The starting design is an antibody Fv that sits on its target, a DUF4279 domain-containing protein, mainly through the heavy chain. CDR-H3 lies across the target's strands, while CDR-H1 and CDR-H2 meet the neighbouring loops.

Target: MSEYEFTISLRIRHPSIDPATITRILGMEPQHTWHSGTPRRGPAGEALEGVYRESYWMGRLMEEPQLSSAQMSVESELLRTLAHLRRSQDFLEQLHGAGGVAELYVTLFAREDFRLELSAQSLALLGRLGLAVALDVHPQPSHGLSQRQAS

Starting design: VH: QVQLVESGGGVVRPGRSLRLSCAASGFDFGIYRMNWVRQAPGKGLEWVAYINNMGDRKYYRDSVKGRFTISRDDSKNTLYLQMNSLRTEDTAVYYCARLGSMLVPPGIFYQVLDVWGLGTTVTVSS VL: DIVMTQSPLSLSVTPGEPASISCRSSQSLEGRLGVRYLDWYLQKPGHSPQLLIYLASKRASGVPDRFSGSGSGTEYTLKISRVEAEDVGVYYCMQSRQYKSTFGQGTKLEIK

Here is the predicted structure of the unmutated complex.
């Protein structure tokens, strides 16, 4: 079974919630936030047209900045992070009821074919918490992926 | 505004114990990972210990493992370092430091020691 | 453990002139997608350390644009385009590639 590396984060979109409320309730440091109705800004802080139409919150879930499948499978780490999120199940239910959307964002890096399995236990817990899973797969040829076809 | 203030340093003989405290203010302490970093007189910086925001993962440098214990009390916004069986080589200024995290797209996370305390001096001498 | 070696250990600079500090690691500090796990800290006389550069090249909030960082693999450089009196202190590189973060020995910058 080929080795892969991965990260897991939580992404929340909501029509109007103040992202600081998400931070306080989850007890998690966000890496990107914006509040609905605030002026849009680009990656370098430059002004863009218009305002954000919804609030956004994104934060790292896993303890390590990145993990290898030789250390821990995606599912094993996913179960760990979901166990912590269960403490906030009431908030996630209220979030969804108010039109919010929450997802686990899984970024995967692999040089070869790999297999990823999610157990019935993992899927049931995701469903109970109302969490979607997004898989963002980045094939890694020998090295230097950033130079591949983006050039 | 954002501030970390250490206390509990002092002069003690080898084999004794000290407990350092780090009082946090101006930010939401409970969401941040925290560290202790020390600096022996006339020497460079040396990482000592780490604790995550949940308090369930702790790491130590090898030379202090088994002797030092990092802990936190989020209700008091306070980080602690319990130092047992102190040795002369533990003599240093001890800093607490906040570990901030940021995203490097597409989904890689990066951590930095973005807020440092004022330091408290521990002297271990016979 | 990743060993971090700084050069020079001491630097004396005329105000307005450039300065350059090197940091070498015993193994690559690059992770996936070319992320470089190297930070620079400045400890001014009588003060605690402060973050200066992160991700090898990004300036921390409030850091003047005369400071710049560069490098890859095992070799990294901090440059000050025009040294000012307020820049005196000890500069440390630090790796965060591993959880056991390690610092370089420090480079003391002084004004001539």
């Amino acid at each position: 079974m080929s080795e892969y590396e991965f990260t897991i984060s939580l992404r929340i979109r909501h029509p109007s919630i103040d992202p600081a409320t998400i931070t306080r309730i989850l007890g998690m440091e966000p890496q990107h936030t914006w509040h609905s109705g605030t002026p849009r800004r680009g990656p370098a802080g430059e002004a863009l047209e218009g305002v954000y139409r919804e609030s956004y919150w994104m934060g790292r879930l896993m303890e390590e900045p990145q993990l290898s499948s030789a250390q821990m499978s995606v599912e094993s780490e996913l179960l760990r992070t979901l166990a912590h999120l269960r403490r906030s199940q009431d908030f996630l239910e209220q979030l969804h009821g108010a039109g919010g959307v929450a997802e686990l964002y899984v970024t995967l890096f692999a040089r070869e074919d790999f297999r990823l399995e999610l157990s019935a236990q993992s899927l049931a817990l995701l469903g109970r918490l109302g969490l979607a899973v997004a898989l963002d797969v980045h094939p890694q040829p020998s090295h230097g992926l950033s130079q591949r076809q983006a050039s | 505004q954002v501030q970390l203030v250490e206390s509990g340093g002092g002069v003690v003989r080898p084999g004794r114990s000290l407990r350092l405290s780090c009082a946090a203010s101006g930010f939401d302490f409970g969401i941040y990972r925290m560290n202790w970093v020390r600096q022996a007189p006339g020497k460079g910086l040396e990482w000592v210990a780490y604790i995550n925001n949940m308090g369930d993962r702790k790491y130590y440098r090898d030379s202090v493992k088994g002797r030092f214990t990092i802990s936190r009390d989020d209700s008091k916004n306070t980080l602690y370092l319990q130092m047992n069986s102190l040795r002369t080589e533990d003599t240093a200024v001890y800093y607490c430091a906040r570990l901030g995290s940021m995203l490097v797209p597409p989904g890689i996370f990066y951590q930095v020691l973005d807020v440092w305390g004022l330091g408290t001096t521990v002297t271990v001498s016979s | 453990d990743i060993v971090m070696t700084q050069s020079p250990l001491s630097l004396s600079v005329t105000p307005g002139e450039p300065a350059s500090i090197s940091c070498r690691s015993s193994q690559s500090l690059e992770g996936r997608l070319g992320v470089r796990y190297l930070d620079w800290y400045l400890q001014k006389p009588g003060h605690s350390p402060q973050l200066l550069i992160y991700l090898a090249s990004k300036r921390a909030s409030g850091v003047p644009d005369r400071f710049s960082g560069s490098g890859s693999g095992t070799e990294y450089t901090l440059k000050i385009s025009r040294v000012e009196a307020e820049d005196v202190g000890v500069y440390y590189c630090m790796q965060s590639r591993q959880y056991k973060s390690t610092f370089g020995q420090g480079t003391k910058l002084e004004i001539k």

Every structure and binding outcome here is computed, and none is measured. Binder residues carry H: (heavy chain) or L: (light chain), and target residues have no prefix. Numbering is sequential along each chain and follows no antibody scheme.

In round 1, H:Y32W in CDR-H1 is predicted to have a neutral influence on binding. Tyrosine and tryptophan both rest against E29, and the larger ring finds no further partner. The tyrosine stays.

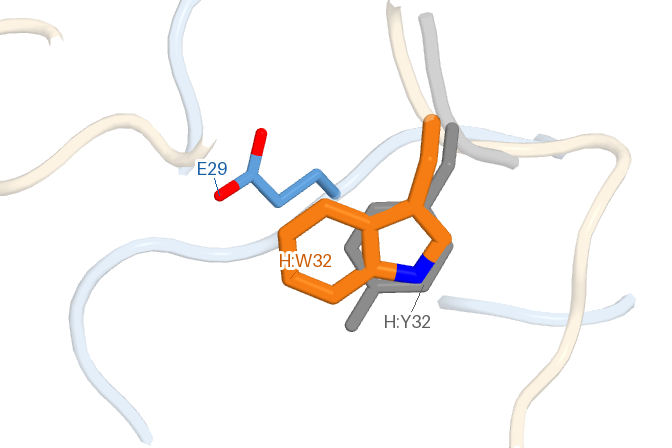
H:Y32W beside E29, with the old side chain gray, the new one orange and the target blue. Only one of the repeated predictions is pictured each time, with dashes for its possible hydrogen bonds; some don't hold up in repeat predictions, and the text doesn't count them.

Round 2 evaluates H:M54K in CDR-H2, which badly hurts predicted binding. The methionine only grazes H84, yet with lysine the complex has no reliable pose. A positive charge may be unwelcome so near H84 and R87. The substitution is dropped.

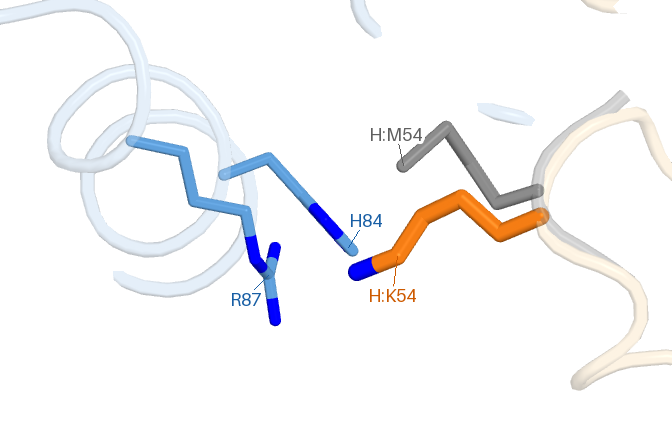
H:M54K laid onto the earlier design's pose, with H84 and R87.

Following H:I31L in round 3, the modelled complex is far less stable. This CDR-H1 isoleucine nestles against T23, G27, M28 and E29, whereas the leucine variant cannot be placed with confidence. The two are alike in size and hydrophobicity, so branching probably matters. Isoleucine stays.

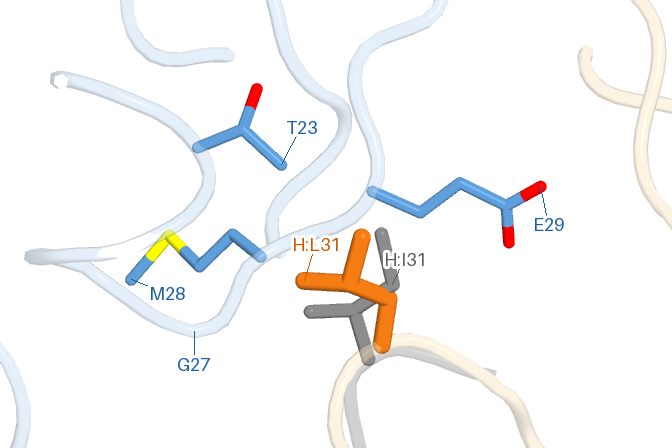
H:I31L with T23, G27, M28 and E29.

In round 4, H:S101E within CDR-H3 disfavors predicted binding. Serine's backbone hydrogen bond to E29 gives way to a hydrogen bond with Q31 and a salt bridge with R60, and H:F109 loses touch with M58. The new bonds may not repay the lost one and the cost of bringing another acid near E29. The starting design remains the best design so far.

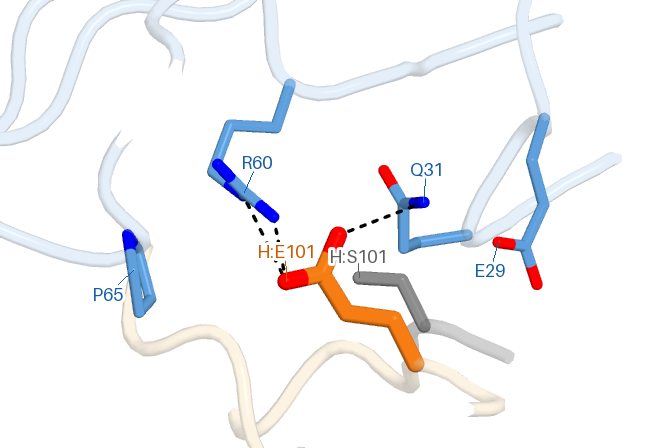
H:S101E with E29, Q31, R60 and P65.

Round 5 tests L:Y99V in CDR-L3, which greatly helps predicted binding. Tyrosine has no lasting contact with the target, while valine sits against E63 and E64 and hydrogen bonds to E64 through its backbone. Elsewhere, H:I31 gains a backbone-to-backbone hydrogen bond with E29 and H:D56 bonds to H84, though H:F109 leaves M58 and P65. The smaller side chain seems to let the whole Fv settle differently. L:Y99V is carried forward.

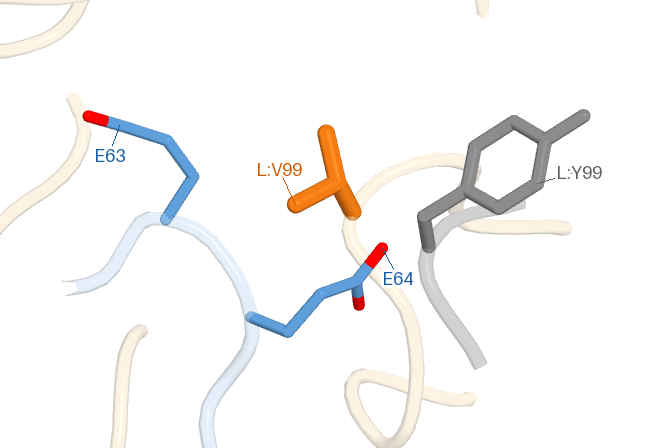
L:Y99V with E63 and E64.

After H:M54E in round 6, the complex is predicted to be much less stable. In the best design so far, the methionine lies against H84 and R87, and glutamate leaves no dependable pose. Both charges have now fared poorly, which suggests that this site prefers an uncharged side chain despite the nearby arginine. Glutamate is not kept.

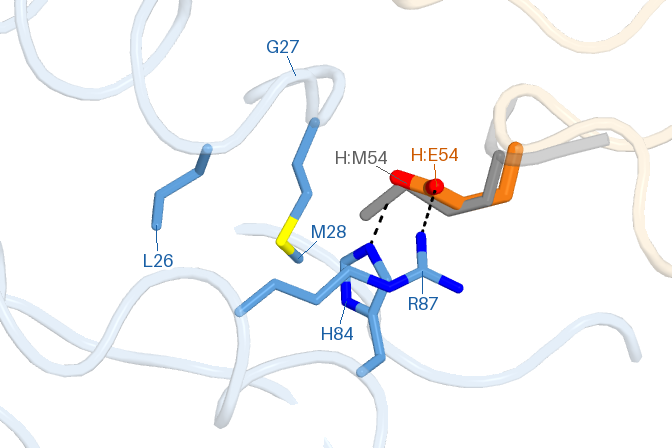
H:M54E with L26, G27, M28, H84 and R87.

In round 7, H:F109W within CDR-H3 has little influence on predicted binding. Tryptophan keeps phenylalanine's contacts with S9, Q31 and R60, adds a hydrogen bond to S9 and reaches G59. Meanwhile, H:L103 replaces H:S101 against Q31. The site apparently accepts either ring, and the added contacts bring no clear gain, so phenylalanine stays.

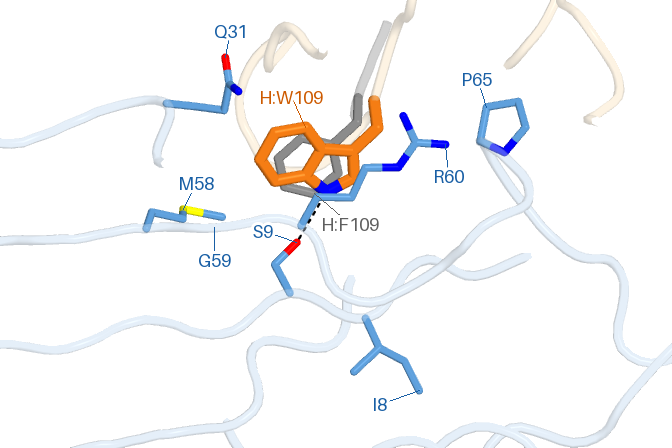
H:F109W with S9, Q31, G59, R60 and nearby target residues.

Round 8 evaluates H:N52L in CDR-H2, which severely hurts modelled binding. Asparagine touches E63 and hydrogen bonds to it, while the leucine variant's placement is uncertain. Leucine's side chain cannot donate that bond and would probably leave the carboxylate against a nonpolar surface. Asparagine is retained.

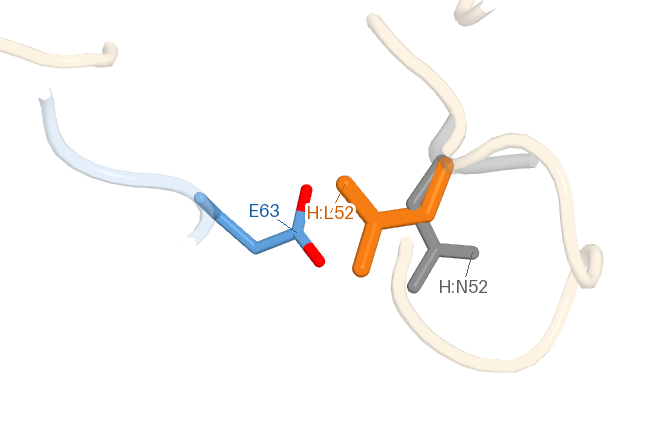
H:N52L laid onto the earlier design's pose, with E63.

Following H:I31W in round 9, the computed complex is far less stable. Tryptophan still touches T23, G27 and E29, but loses M28 and the backbone bond with E29. The hydrogen bonds from H:N53 to G27 and from H:S101 to E29 also disappear, as though the bulky ring holds this target loop away. The substitution is discarded.

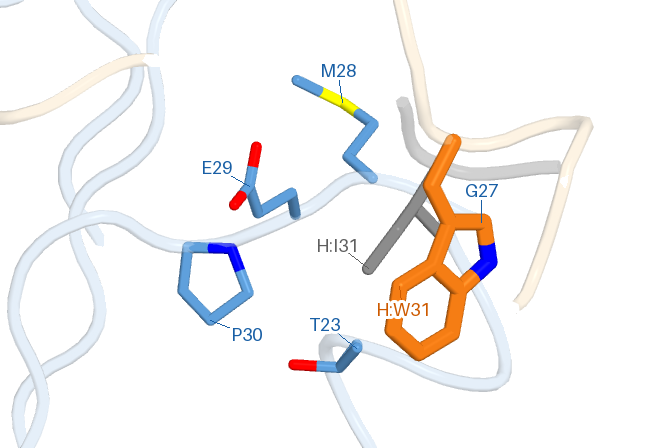
H:I31W with T23, G27, M28, E29 and P30.

In round 10, H:Q111L within CDR-H3 strongly disfavors predicted binding. Glutamine hydrogen bonds to R60, and no trustworthy pose emerges with leucine. The likely cost is that the arginine loses a polar partner within the interface. Glutamine stays.

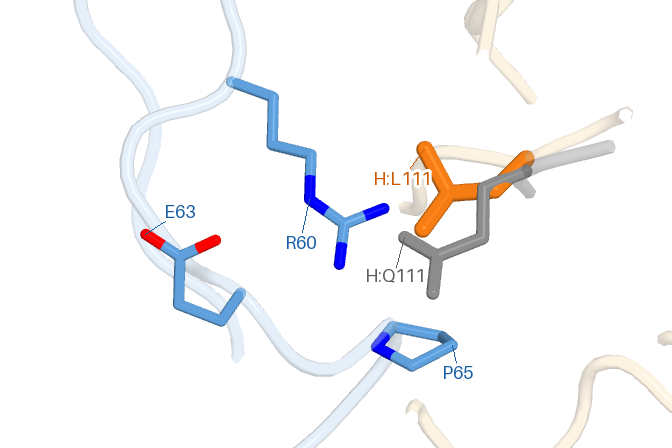
H:Q111L with R60, E63 and P65.

Round 11 tests H:M54Y, which helps predicted binding. Where methionine lies on H84 and R87, tyrosine lies on H84 and M28 and hydrogen bonds to the backbone of L26. Unlike lysine or glutamate, it offers a polar tip without a charge, along with a broad ring for packing, which may explain the gain. H:M54Y joins L:Y99V in the best design so far.

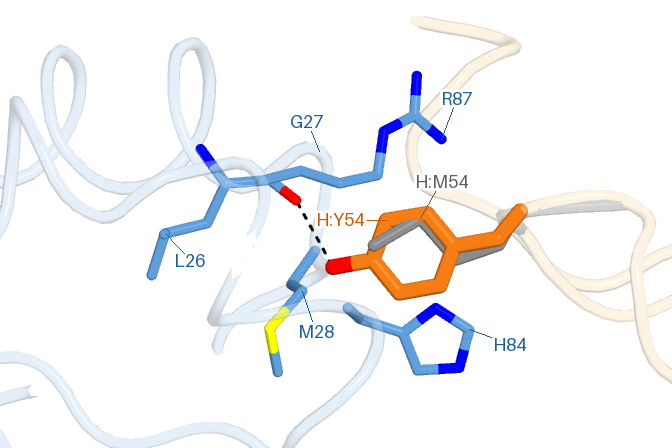
H:M54Y with L26, G27, M28, H84 and R87.

With H:I31L on this new background in round 12, the modelled complex is less stable. Leucine reaches the same target residues as isoleucine, but its backbone bond to E29 is missing, as is that of H:S101, and H:Y54 slips off M28. Taken with the tryptophan result, this suggests that isoleucine's shape lets the backbones approach closely enough to bond. It is kept again.

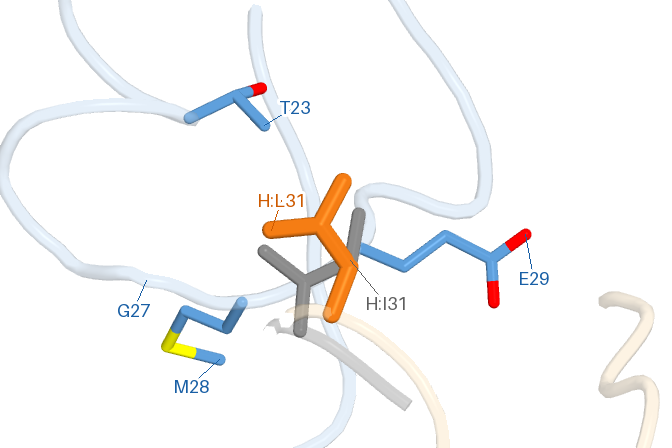
H:I31L against T23, G27, M28 and E29.

In round 13, L:R32G within CDR-L1 favors predicted binding. Arginine forms a salt bridge with E5 and leans on Q66 and the target's F109, whereas glycine makes a backbone hydrogen bond to Q66. L:R97 takes over the salt bridge, and L:L33 gains contact with H138. Removing the long side chain plausibly lets the loop resettle while E5 keeps a partner. L:R32G is carried forward.

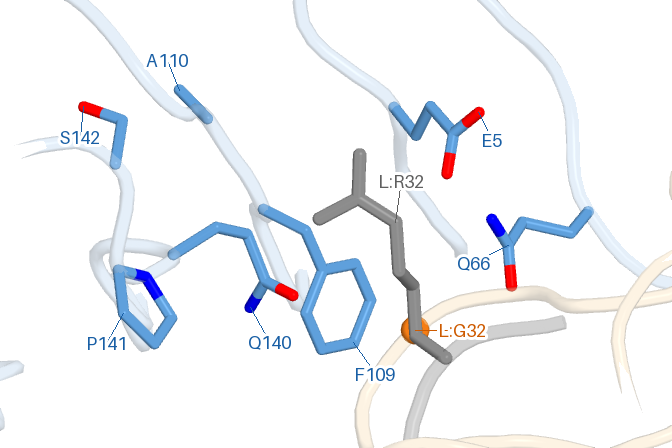
L:R32G with the target's E5, Q66, F109 and nearby residues.

Round 14 evaluates H:D56L in CDR-H2, which hurts computed binding. Aspartate hydrogen bonds to H84, which leucine merely brushes. H:Y50 and H:Y59 gain packing against E63 and L:Y37 bonds to Q66, but H:F109 leaves G59 and L:L33 leaves H138. The lost hydrogen bond is the simplest explanation, and aspartate stays.

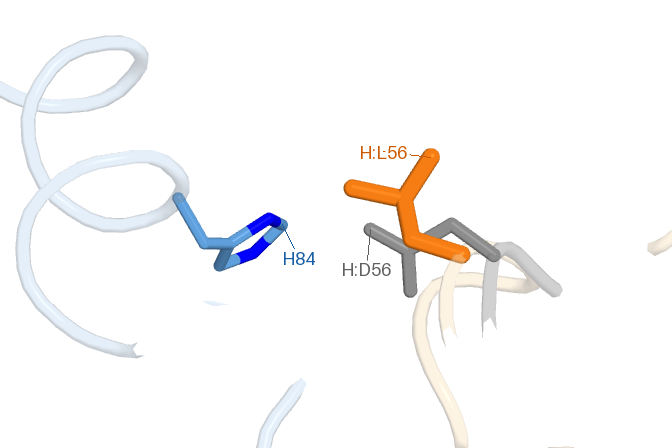
H:D56L with H84.

Following H:G100K in round 15, the complex is predicted to be more stable. This CDR-H3 glycine hardly reaches E29, while lysine forms a salt bridge with it. H:Y59 also gains contact with E63, and H:F109 loses G59. Pairing the charge of an acid already surrounded by binder residues probably supplies the benefit, and the substitution is kept.

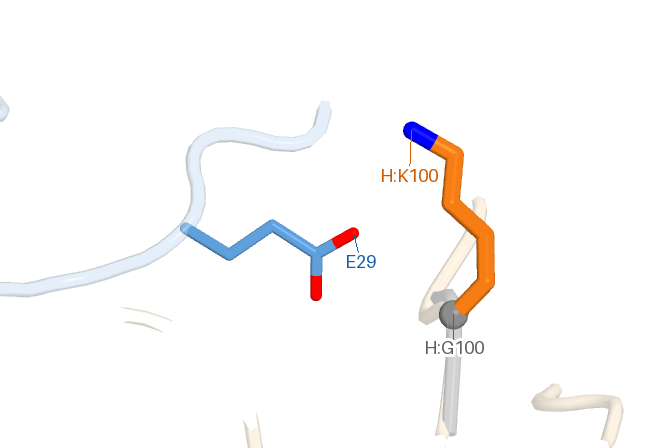
H:G100K with E29.

The best design overall combines L:Y99V, H:M54Y, L:R32G and H:G100K. It has a confidently modelled interface and is predicted to bind far better than the start.

Final design: VH: QVQLVESGGGVVRPGRSLRLSCAASGFDFGIYRMNWVRQAPGKGLEWVAYINNYGDRKYYRDSVKGRFTISRDDSKNTLYLQMNSLRTEDTAVYYCARLKSMLVPPGIFYQVLDVWGLGTTVTVSS VL: DIVMTQSPLSLSVTPGEPASISCRSSQSLEGGLGVRYLDWYLQKPGHSPQLLIYLASKRASGVPDRFSGSGSGTEYTLKISRVEAEDVGVYYCMQSRQVKSTFGQGTKLEIK

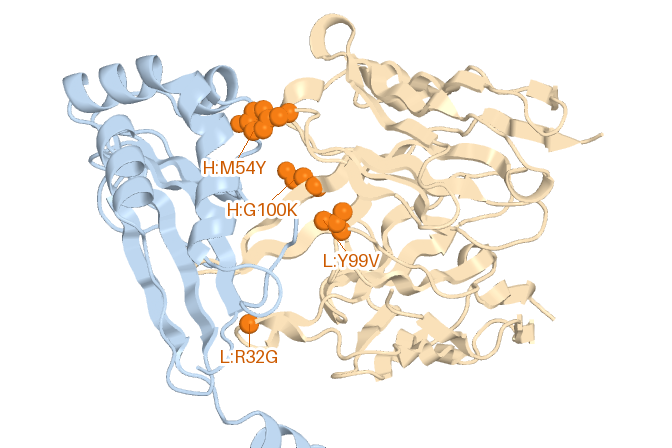
The whole final complex, with the target pale blue, the binder pale orange and the side chains that differ from the start as orange spheres.

Against this target, the predictions favor a close fit along L26 to E29: isoleucine at H:31, an uncharged aromatic with a hydrogen-bonding tip at H:54, a positive charge at H:100, and serine at H:101 with its backbone bond intact. They also favor polar partners for E63, H84 and R60, supplied by H:N52, H:D56 and H:Q111. Either aromatic tried serves at H:32 and at H:109, with no clear reward for the larger ring. In the light chain, smaller residues that bond through their backbones do better, with valine at L:99 meeting E64 and glycine at L:32 meeting Q66.

The predictions disfavor either charge at H:54, leucine or tryptophan at H:31, glutamate at H:101, and leucine in place of the hydrogen-bonding side chains at H:52, H:56 and H:111.